The starting design is an antibody Fv set against a DUF1871 domain-containing protein from Gemmatimonadaceae, with loops from both variable domains resting on the target's helices and connecting loops.

Target sequence: MSDDDAHLIAAVSEVLFARWDPIGAKAMDPAWPRDEYEGYAASVLALVRANASDDVVAELLARIEDHWMGLTPSPLAGRIEVAAQLRAVVRQSRERHG

Starting design: VH: QVQLVQSGAEVKKPGASVKVSCKASGYTLPYNLMHWVRQAPGQGLEYMGWINPYNGRTNYAQKFQGRVTMTRDTSISTVYMEVRRLRSDDTAVYYCATWRSSGSVWGQGTLVTVSS VL: DIVMTQSPSSLSASVGDRVTITCRASQNIFIYLHWYQHEPGKAPKLLIYAASRLAGGVTSRFSGSGSGTDFTLTISTLQPEDFATYYCLQDDEHPYTFGGGTKVDIK

Here is the predicted structure of the unmutated complex.
């Protein structure tokens, strides 16, 4: 459980940084720590494991942006794409370690 | 890696204002919210509100609405928290903090003493 | 505002004891409950986030459980450095609110 969780948390964290990055950290500094969004990964992973739809995951991303980051939420279409990538990476990681 | 350094202790009279600074040392202003929390003598931690240092948005707990103002100066990686019309029960250690849900960085605290 | 009720407000314990602290929210806050340790003269330190996740650099003697309205912080084997005050914090709804704290004193 905890080792599998750690692996999945890292995979989710990487997608959040690489594909979502709502503060624009990559553009500000190429050396920005890639674990910037790791604190949100547990909540995201919980939804993906529960087979939440991409819409539900996208709504969580919007809430992170608005509620915890104080940002205007990013466009829905972009958040849907990120949600799909999160689902894919979690599925891929479990299959390779299954 | 990121440190938050606050301005020094202050002694104020009732009715005055105090403005506490919180400077992020190192590279740039934190991109997460900057939170302010205080602790009065013998009391627990009390949440005051936040500022987004990037865009300047704020949210104040209702108890502080109208008396507290949070601002930032991005050119020097600093946020400020001002309490106006000070009362003796505003005597407290004031902390700035930035956190992601997996971890937090706190300033060292600033003691503000309000006495006649 | 969401009221966070911590129990007990204080306790006395010996090194080696198992310590359990509870926090109850006045409404469902899902998993958005965090535990902080606060030693006099120092800034607060995050121990547990999202109800049950261990924060970076925190010893596994600390664990958290719960969801919804009832949450528990457990210290499995109390050590000398664990004598401090512990606070829960909810960040599900603005304004964020702390519990009243639990002071853990040496017996």
């Amino acid at each position: 459980m905890s080792d599998d969780d750690a692996h999945l948390i890292a995979a989710v964290s990487e997608v959040l940084f690489a594909r979502w990055d709502p503060i624009g950290a990559k553009a500000m500094d190429p050396a920005w720590p890639r674990d910037e969004y790791e604190g949100y990964a547990a909540s995201v992973l919980a939804l993906v494991r529960a087979n939440a739809s991409d819409d539900v995951v996208a709504e969580l991303l919007a809430r992170i942006e608005d509620h915890w980051m104080g940002l205007t939420p990013s466009p829905l279409a972009g958040r849907i794409e990120v949600a799909a990538q999160l689902r894919a990476v979690v599925r891929q990681s479990r299959e390779r370690h299954g | 890696q990121v440190q938050l350094v606050q301005s020094g202790a202050e002694v104020k009279k009732p009715g005055a204002s105090v403005k506490v600074s919180c400077k992020a040392s190192g590279y740039t202003l934190p991109y997460n919210l900057m939170h302010w929390v205080r602790q009065a003598p013998g009391q627990g931690l009390e949440y005051m509100g936040w500022i987004n240092p990037y865009n300047g948005r704020t949210n104040y707990a209702q108890k502080f609405q109208g008396r507290v103002t949070m601002t930032r100066d991005t050119s020097i990686s600093t946020v400020y928290m001002e309490v106006r019309r000070l009362r003796s029960d505003d005597t407290a250690v004031y902390y700035c903090a930035t956190w992601r849900s997996s971890g937090s960085v706190w300033g060292q605290g600033t003691l503000v003493t309000v006495s006649s | 505002d969401i009221v966070m009720t911590q129990s007990p407000s204080s306790l006395s314990a010996s090194v080696g004891d198992r310590v359990t602290i509870t926090c109850r929210a006045s409404q469902n806050i899902f998993i958005y409950l965090h535990w902080y340790q606060h030693e006099p003269g120092k800034a607060p330190k995050l121990l547990i986030y999202a109800a049950s996740r261990l924060a970076g650099g925190v010893t596994s003697r600390f664990s958290g459980s719960g969801s919804g309205t009832d949450f528990t912080l457990t210290i499995s084997t109390l050590q000398p450095e664990d004598f401090a005050t512990y606070y829960c914090l909810q960040d599900d709804e603005h304004p964020y609110t702390f519990g009243g704290g639990t002071k853990v004193d040496i017996k």

Nothing here has been assayed: the structures and all effects on binding are computed predictions. Binder residues carry H: (heavy chain) or L: (light chain), target residues have no prefix, and numbering is sequential along each chain.

H:L33, L:Y32 and L:D91 gather around the target's W68, while CDR-H2 hydrogen-bonds to the backbone from M69 to L71. H:R100 pairs with E36, and L:R53 with D5. Each trial alters the baseline, the best design so far.

## Trial 1: H:Y27N

H:Y27, in CDR-H1, rests against W32. Given H:Y27N, predicted binding stays about level. Asparagine makes no lasting contact with the target, which suggests that the aromatic contact contributes little. The baseline is unchanged.

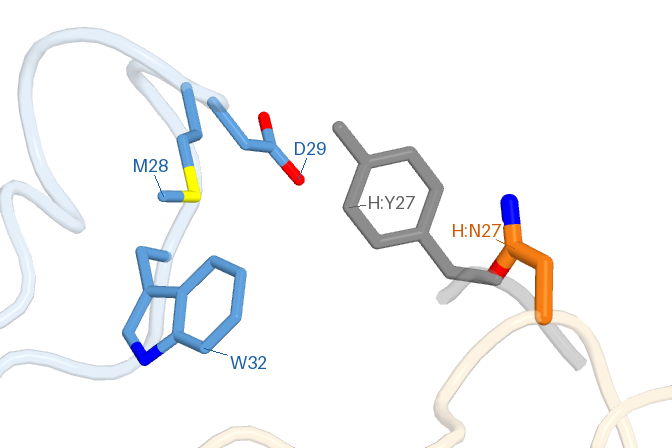
H:Y27N near M28, D29 and W32, with the old side chain gray, the new one orange and target residues blue. Here and below, any dashes link polar atoms that lie close in one sampled model; only those that persist from model to model count as bonds in the text.

## Trial 2: H:Y27L

H:Y27L replaces the same ring beside W32 with an aliphatic group. The modelled binder is neither more nor less sticky, and tyrosine stays. Leucine also fails to engage the target, again implying that this contact is dispensable.

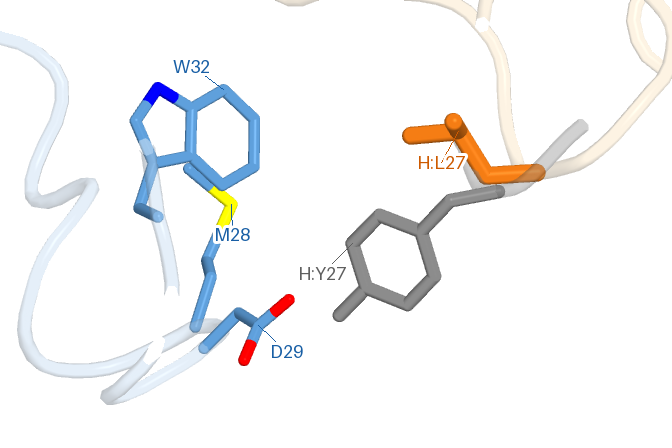
H:Y27L near M28, D29 and W32.

## Trial 3: L:Y96F

L:Y96, in CDR-L3, only grazes H67 and W68. With L:Y96F, interaction is predicted to be strongly disfavoured, and the substitution is dropped. The variant cannot be placed reliably on the target. Such light contacts do not explain the loss, though the hydroxyl may support the binder's own loops.

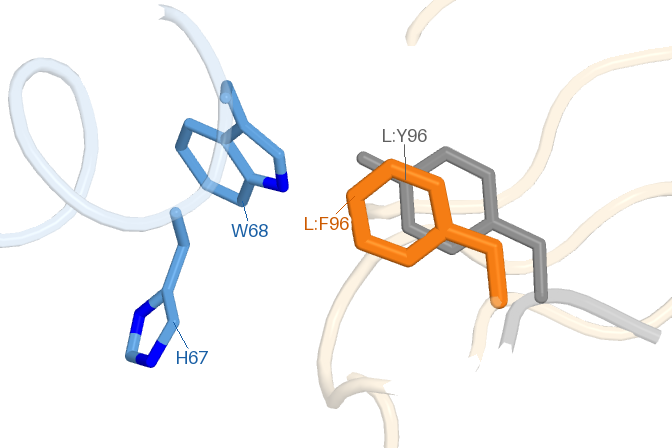
L:Y96F beside H67 and W68.

## Trial 4: H:W50Y

H:W50, in CDR-H2, lies against G70. H:Y50 is expected to make a much worse binder, so tryptophan stays. No dependable binding mode emerges. Glycine leaves its backbone accessible, and a broad indole may cover that surface better than a smaller phenol.

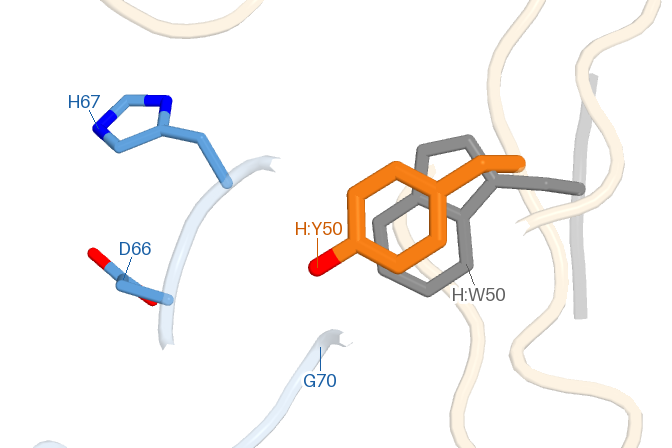
H:W50Y beside D66, H67 and G70.

## Trial 5: L:Y49N

The framework residue L:Y49 just brushes G39. In the L:Y49N variant, predicted recognition is far poorer than in the baseline, which stands. The binder's position becomes uncertain. The marginal contact offers little explanation, but the ring might brace neighbouring loops.

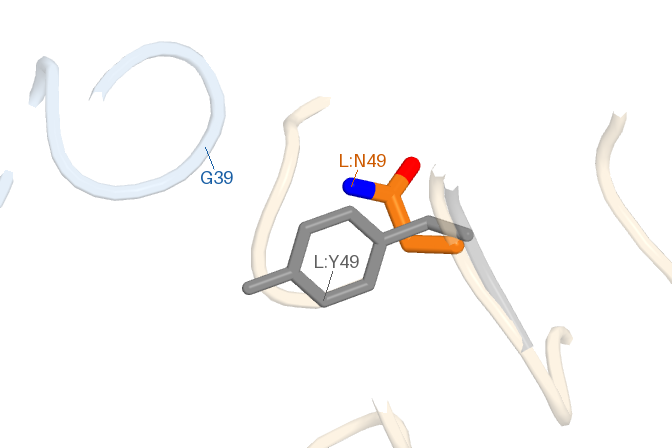
L:Y49N near G39, with the variant superimposed on the earlier design's pose.

## Trial 6: L:Y32L

L:Y32, in CDR-L1, presses against W68. L:Y32L sharply reduces computed binding and is set aside. The complex has no well-defined arrangement. Leucine is hydrophobic, but probably cannot replace a flat aromatic surface next to the target's indole.

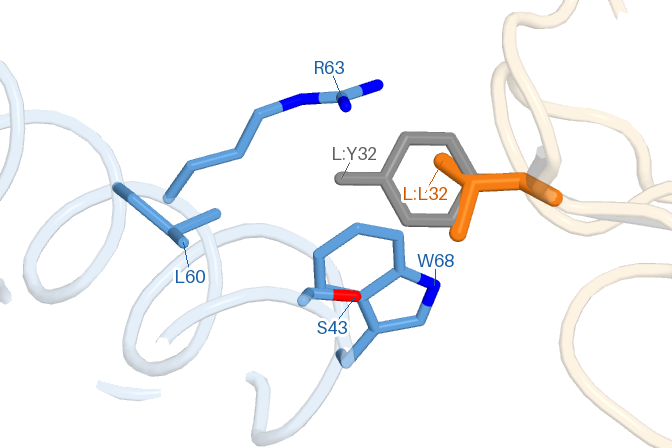
L:Y32L among S43, L60, R63 and W68, with the variant overlaid on the earlier design's pose.

## Trial 7: L:D91G

L:D91, in CDR-L3, hydrogen-bonds through its backbone to H67 and W68, and its side chain also bonds to W68, against which it sits. Given L:D91G, predicted binding drops steeply, so aspartate stays. No trustworthy placement remains. Glycine removes a hydrogen-bond partner for the indole and may also loosen the loop.

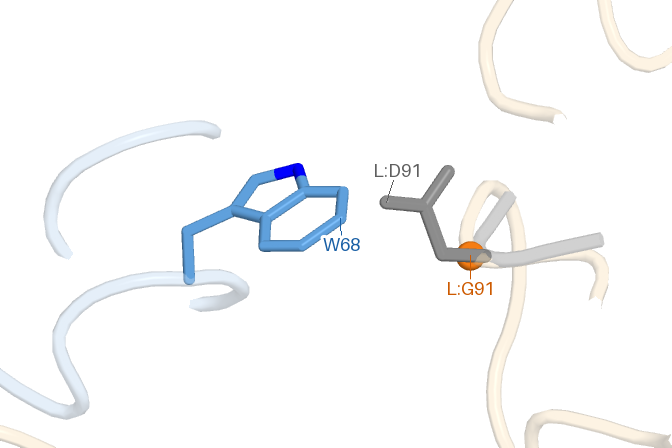
L:D91G beside W68.

## Trial 8: L:I31K

L:I31, in CDR-L1, makes only glancing contact with S43. L:I31K renders the modelled binder far less sticky and is discarded. Its orientation on the target is unresolved. The old contact does not account for this, although a long, charged side chain may be hard to accommodate here.

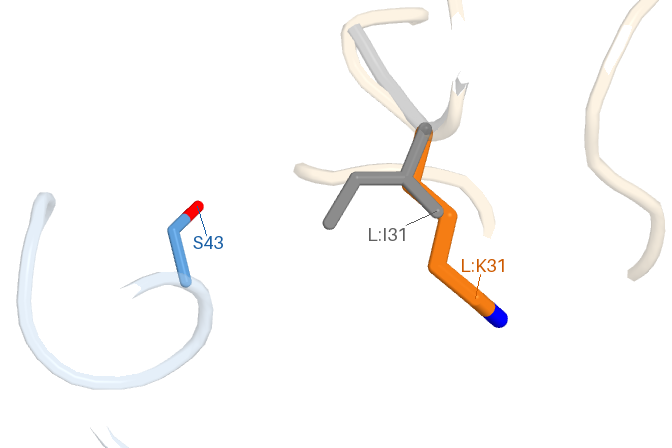
L:I31K near S43, with the variant superimposed on the earlier design's pose.

## Trial 9: H:N52Q

H:N52, in CDR-H2, hydrogen-bonds to the backbone of M69 and G70. With H:N52Q, interaction is predicted to be favoured, and the variant becomes the baseline.

Glutamine keeps the bond to M69 and trades the one to G70 for packing against L71. Elsewhere, L:Y32 gains a hydrogen bond to S43. The extra methylene plausibly supplies nonpolar contact while the amide still reaches the backbone.

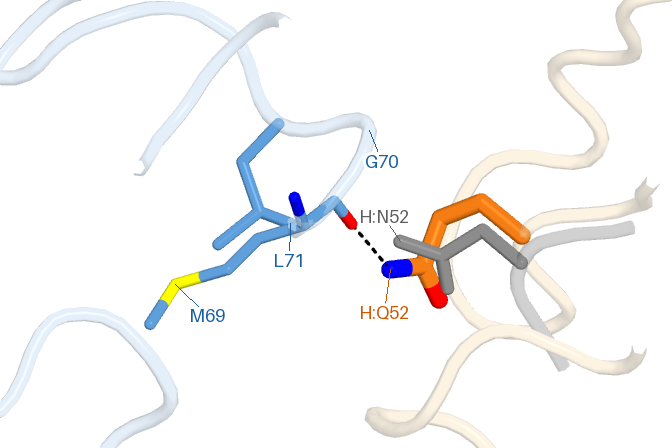
H:N52Q beside M69, G70 and L71.

## Trial 10: H:S101N

In this baseline, H:S101 of CDR-H3 hydrogen-bonds to the backbone of E36. H:S101N is expected to be roughly neutral and is not adopted. Asparagine leans on E36 without that bond, and L:Y32 loses its bond to S43. The new packing may offset these losses, or the bonds may be worth little.

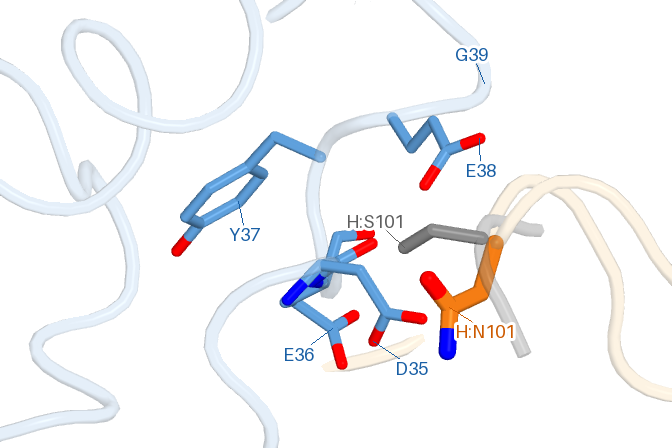
H:S101N along the target stretch from D35 to G39.

## Trial 11: H:Y31Q

H:Y31, in CDR-H1, covers I23 and M28. In the H:Y31Q variant, predicted recognition about equals that of the baseline, which is retained. Glutamine touches the same pair, and H:S101 gains a hydrogen bond to the E38 backbone. This nonpolar patch apparently needs no aromatic partner.

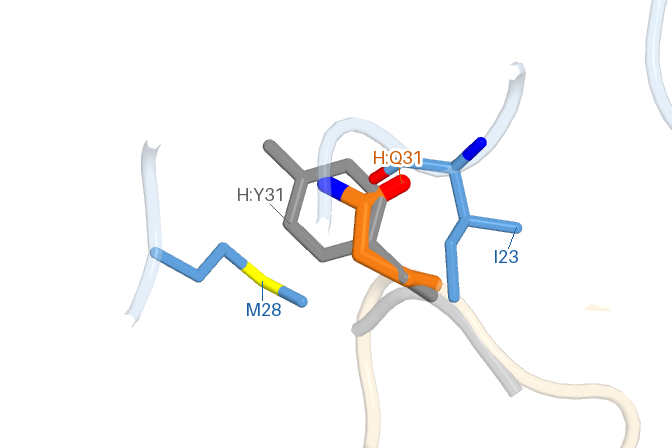
H:Y31Q beside I23 and M28.

## Trial 12: H:S101G

H:S101G removes the side chain that bonds to the E36 backbone. It improves computed binding and joins H:N52Q in the baseline.

Glycine bonds to E36 backbone to backbone. H:N32 gains a hydrogen bond to E36, H:Y27 regains contact with W32, and L:I31 meets A42, although L:Y32 loses its bond to S43. Since the larger asparagine brings no gain, glycine's small size or conformational freedom probably lets the loop settle closer.

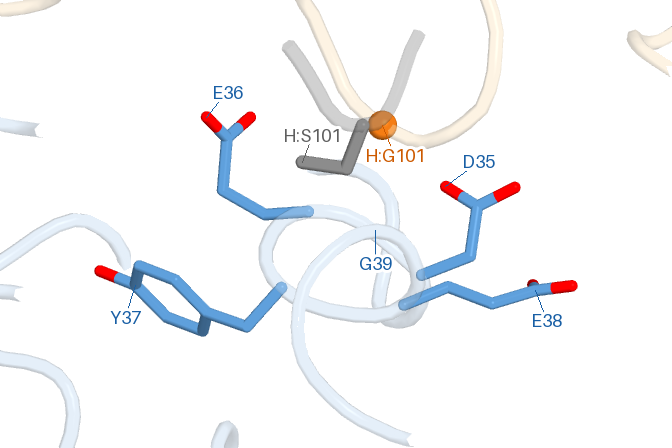
H:S101G along the target stretch from D35 to G39.

## Trial 13: L:R53Y

L:R53, in CDR-L2, now lies against M1 and I9 and forms a salt bridge with E38. L:R53Y renders the modelled binder far stickier and is carried into the baseline.

Tyrosine gives up the salt bridge, keeps M1 and I9, and adds A42, while L:F30 gains contact with A46. These target residues are all nonpolar, so a broad ring likely suits them better than arginine, whose charge is costly to remove from water.

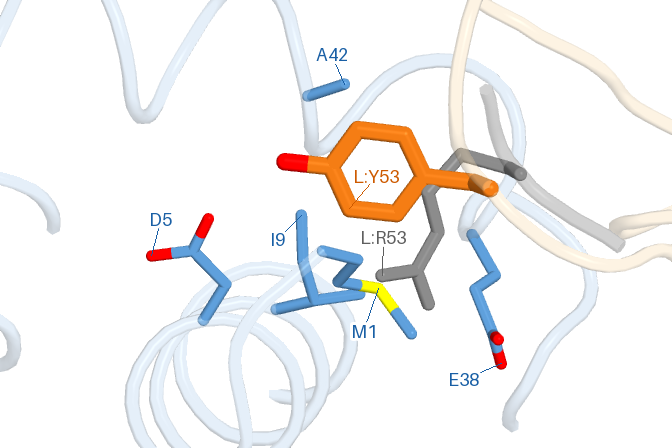
L:R53Y among M1, D5, I9, E38 and A42.

## Trial 14: L:Y53N

L:Y53 spans M1, I9 and A42. With L:Y53N, interaction is predicted to be strongly disfavoured, so tyrosine stays. Asparagine reaches only M1, and L:F30 loses A46. Removing arginine's charge is evidently not enough: the patch seems to need a large nonpolar surface over it.

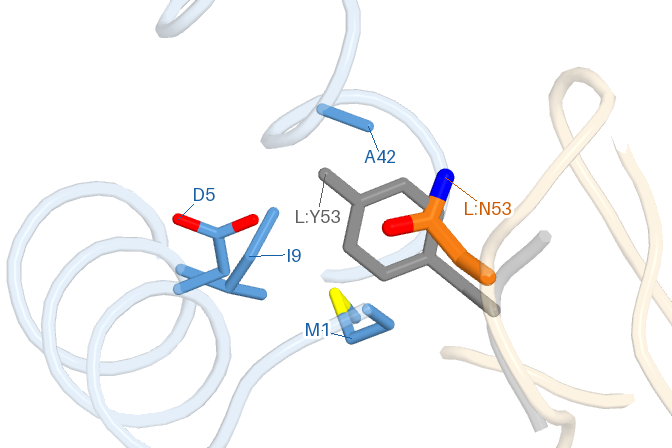
L:Y53N among M1, D5, I9 and A42.

## Trial 15: L:H94S

L:H94, in CDR-L3, sits against H67 and hydrogen-bonds to both its backbone and its side chain. L:H94S is expected to be about neutral, and the baseline stands. Serine scarcely reaches H67, so the contacts do not explain the tolerance. Water may replace the lost bonds at little cost.

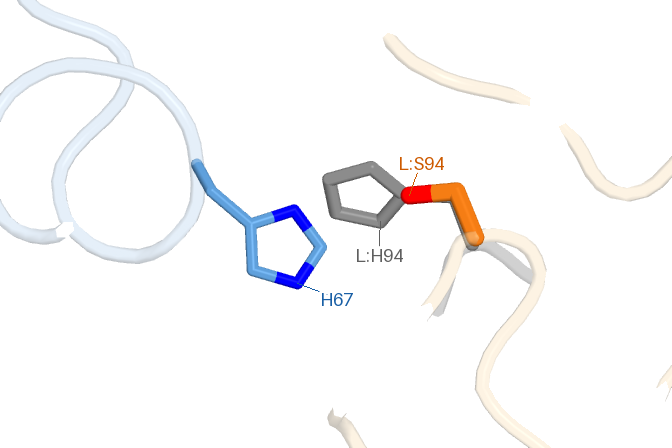
L:H94S beside the target's H67.

## Trial 16: L:Y32F

In the current baseline, L:Y32 again hydrogen-bonds to S43 and rests against S43 and W68. In the L:Y32F variant, predicted recognition is about the same, and tyrosine is kept. Phenylalanine preserves both packing contacts without the bond, and H:Q52 gains contact with G70. Read alongside the earlier leucine variant, this suggests that the ring matters more than the hydroxyl.

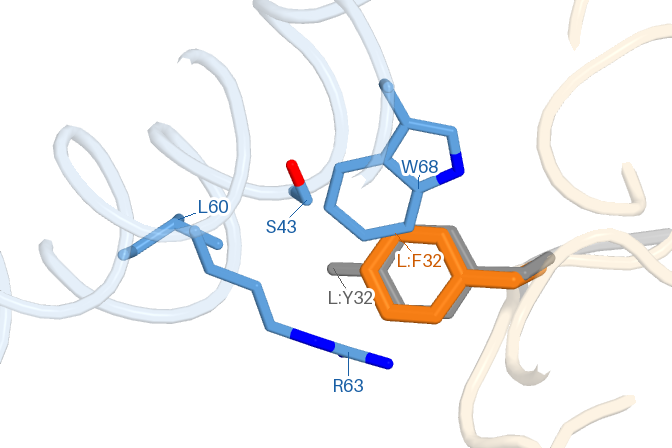
L:Y32F among S43, L60, R63 and W68.

## Trial 17: H:Y31F

H:Y31F takes the hydroxyl off the ring that covers I23 and M28. It does essentially nothing to computed binding and is not adopted. Both contacts persist, as they do with glutamine, so the position appears to accept quite different side chains that reach the patch.

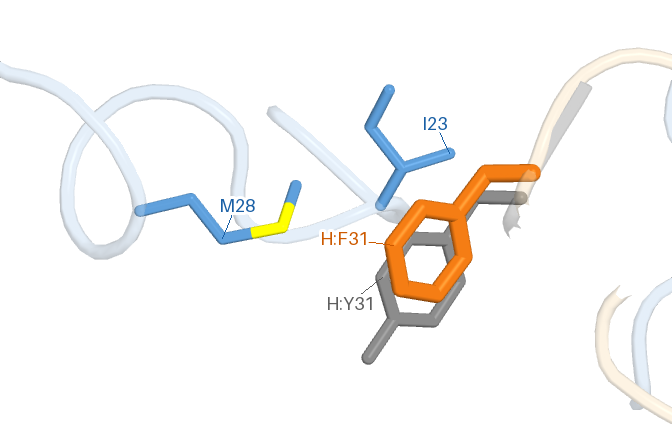
H:Y31F beside I23 and M28.

## Trial 18: H:R100D

H:R100, in CDR-H3, lies along W32 and forms a salt bridge with E36. Given H:R100D, predicted binding falls sharply, and arginine stays.

Aspartate contacts Y40 and W68 instead. H:Y31 picks up W32, but H:N32 loses its bond to E36, H:W50 its packing on G70, and H:Q52 its contact with L71. A negative charge near E36 probably turns attraction into repulsion and shifts the heavy chain on the target.

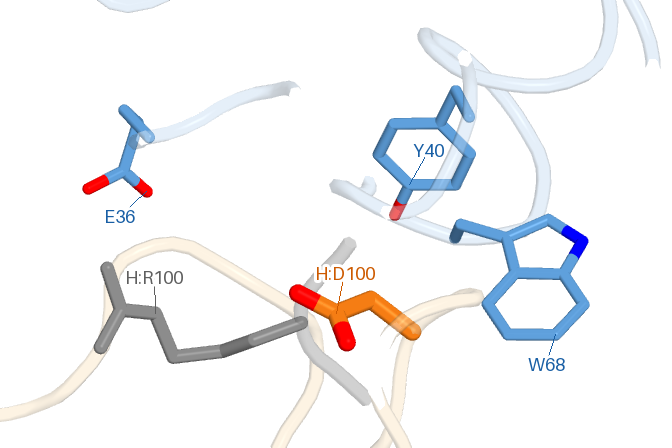
H:R100D near E36, Y40 and W68, with the old binder superimposed on the new pose.

## The final design and the target's preferences

The best design carries H:N52Q+H:S101G+L:R53Y. It is predicted to bind far better than the start, through a confidently modelled interface.

Final design: VH: QVQLVQSGAEVKKPGASVKVSCKASGYTLPYNLMHWVRQAPGQGLEYMGWIQPYNGRTNYAQKFQGRVTMTRDTSISTVYMEVRRLRSDDTAVYYCATWRGSGSVWGQGTLVTVSS VL: DIVMTQSPSSLSASVGDRVTITCRASQNIFIYLHWYQHEPGKAPKLLIYAASYLAGGVTSRFSGSGSGTDFTLTISTLQPEDFATYYCLQDDEHPYTFGGGTKVDIK

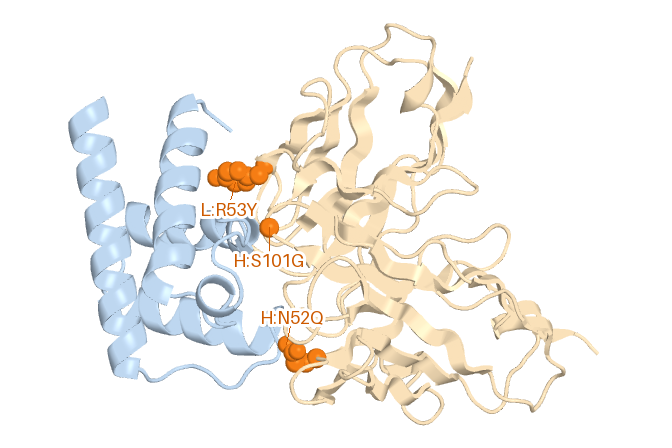
The final complex, with the target pale blue, the binder pale orange and the side chains that differ from the start as orange spheres.

The predictions favour a binder that meets W68 with an aromatic ring at L:32 and aspartate at L:91, covers G70 with tryptophan at H:50, and pairs E36 with arginine at H:100. Around this core, they favour tyrosine at L:53 over the nonpolar patch of M1, I9 and A42, glutamine at H:52 to reach M69 and L71, and glycine at H:101, whose backbone bonds to those of E36 and G39 in the final complex.

H:27, H:31 and L:94 tolerate the substitutions tried, with no predicted gain. The changes to avoid are reversing the charge at H:100, placing lysine at L:31, using a short polar residue at L:53, and removing the ring at L:32, the side chain at L:91 or the indole at H:50. The tyrosines at L:49 and L:96 are also best kept: they hardly touch the target in the starting design, yet the replacement tried at each carries a large predicted cost.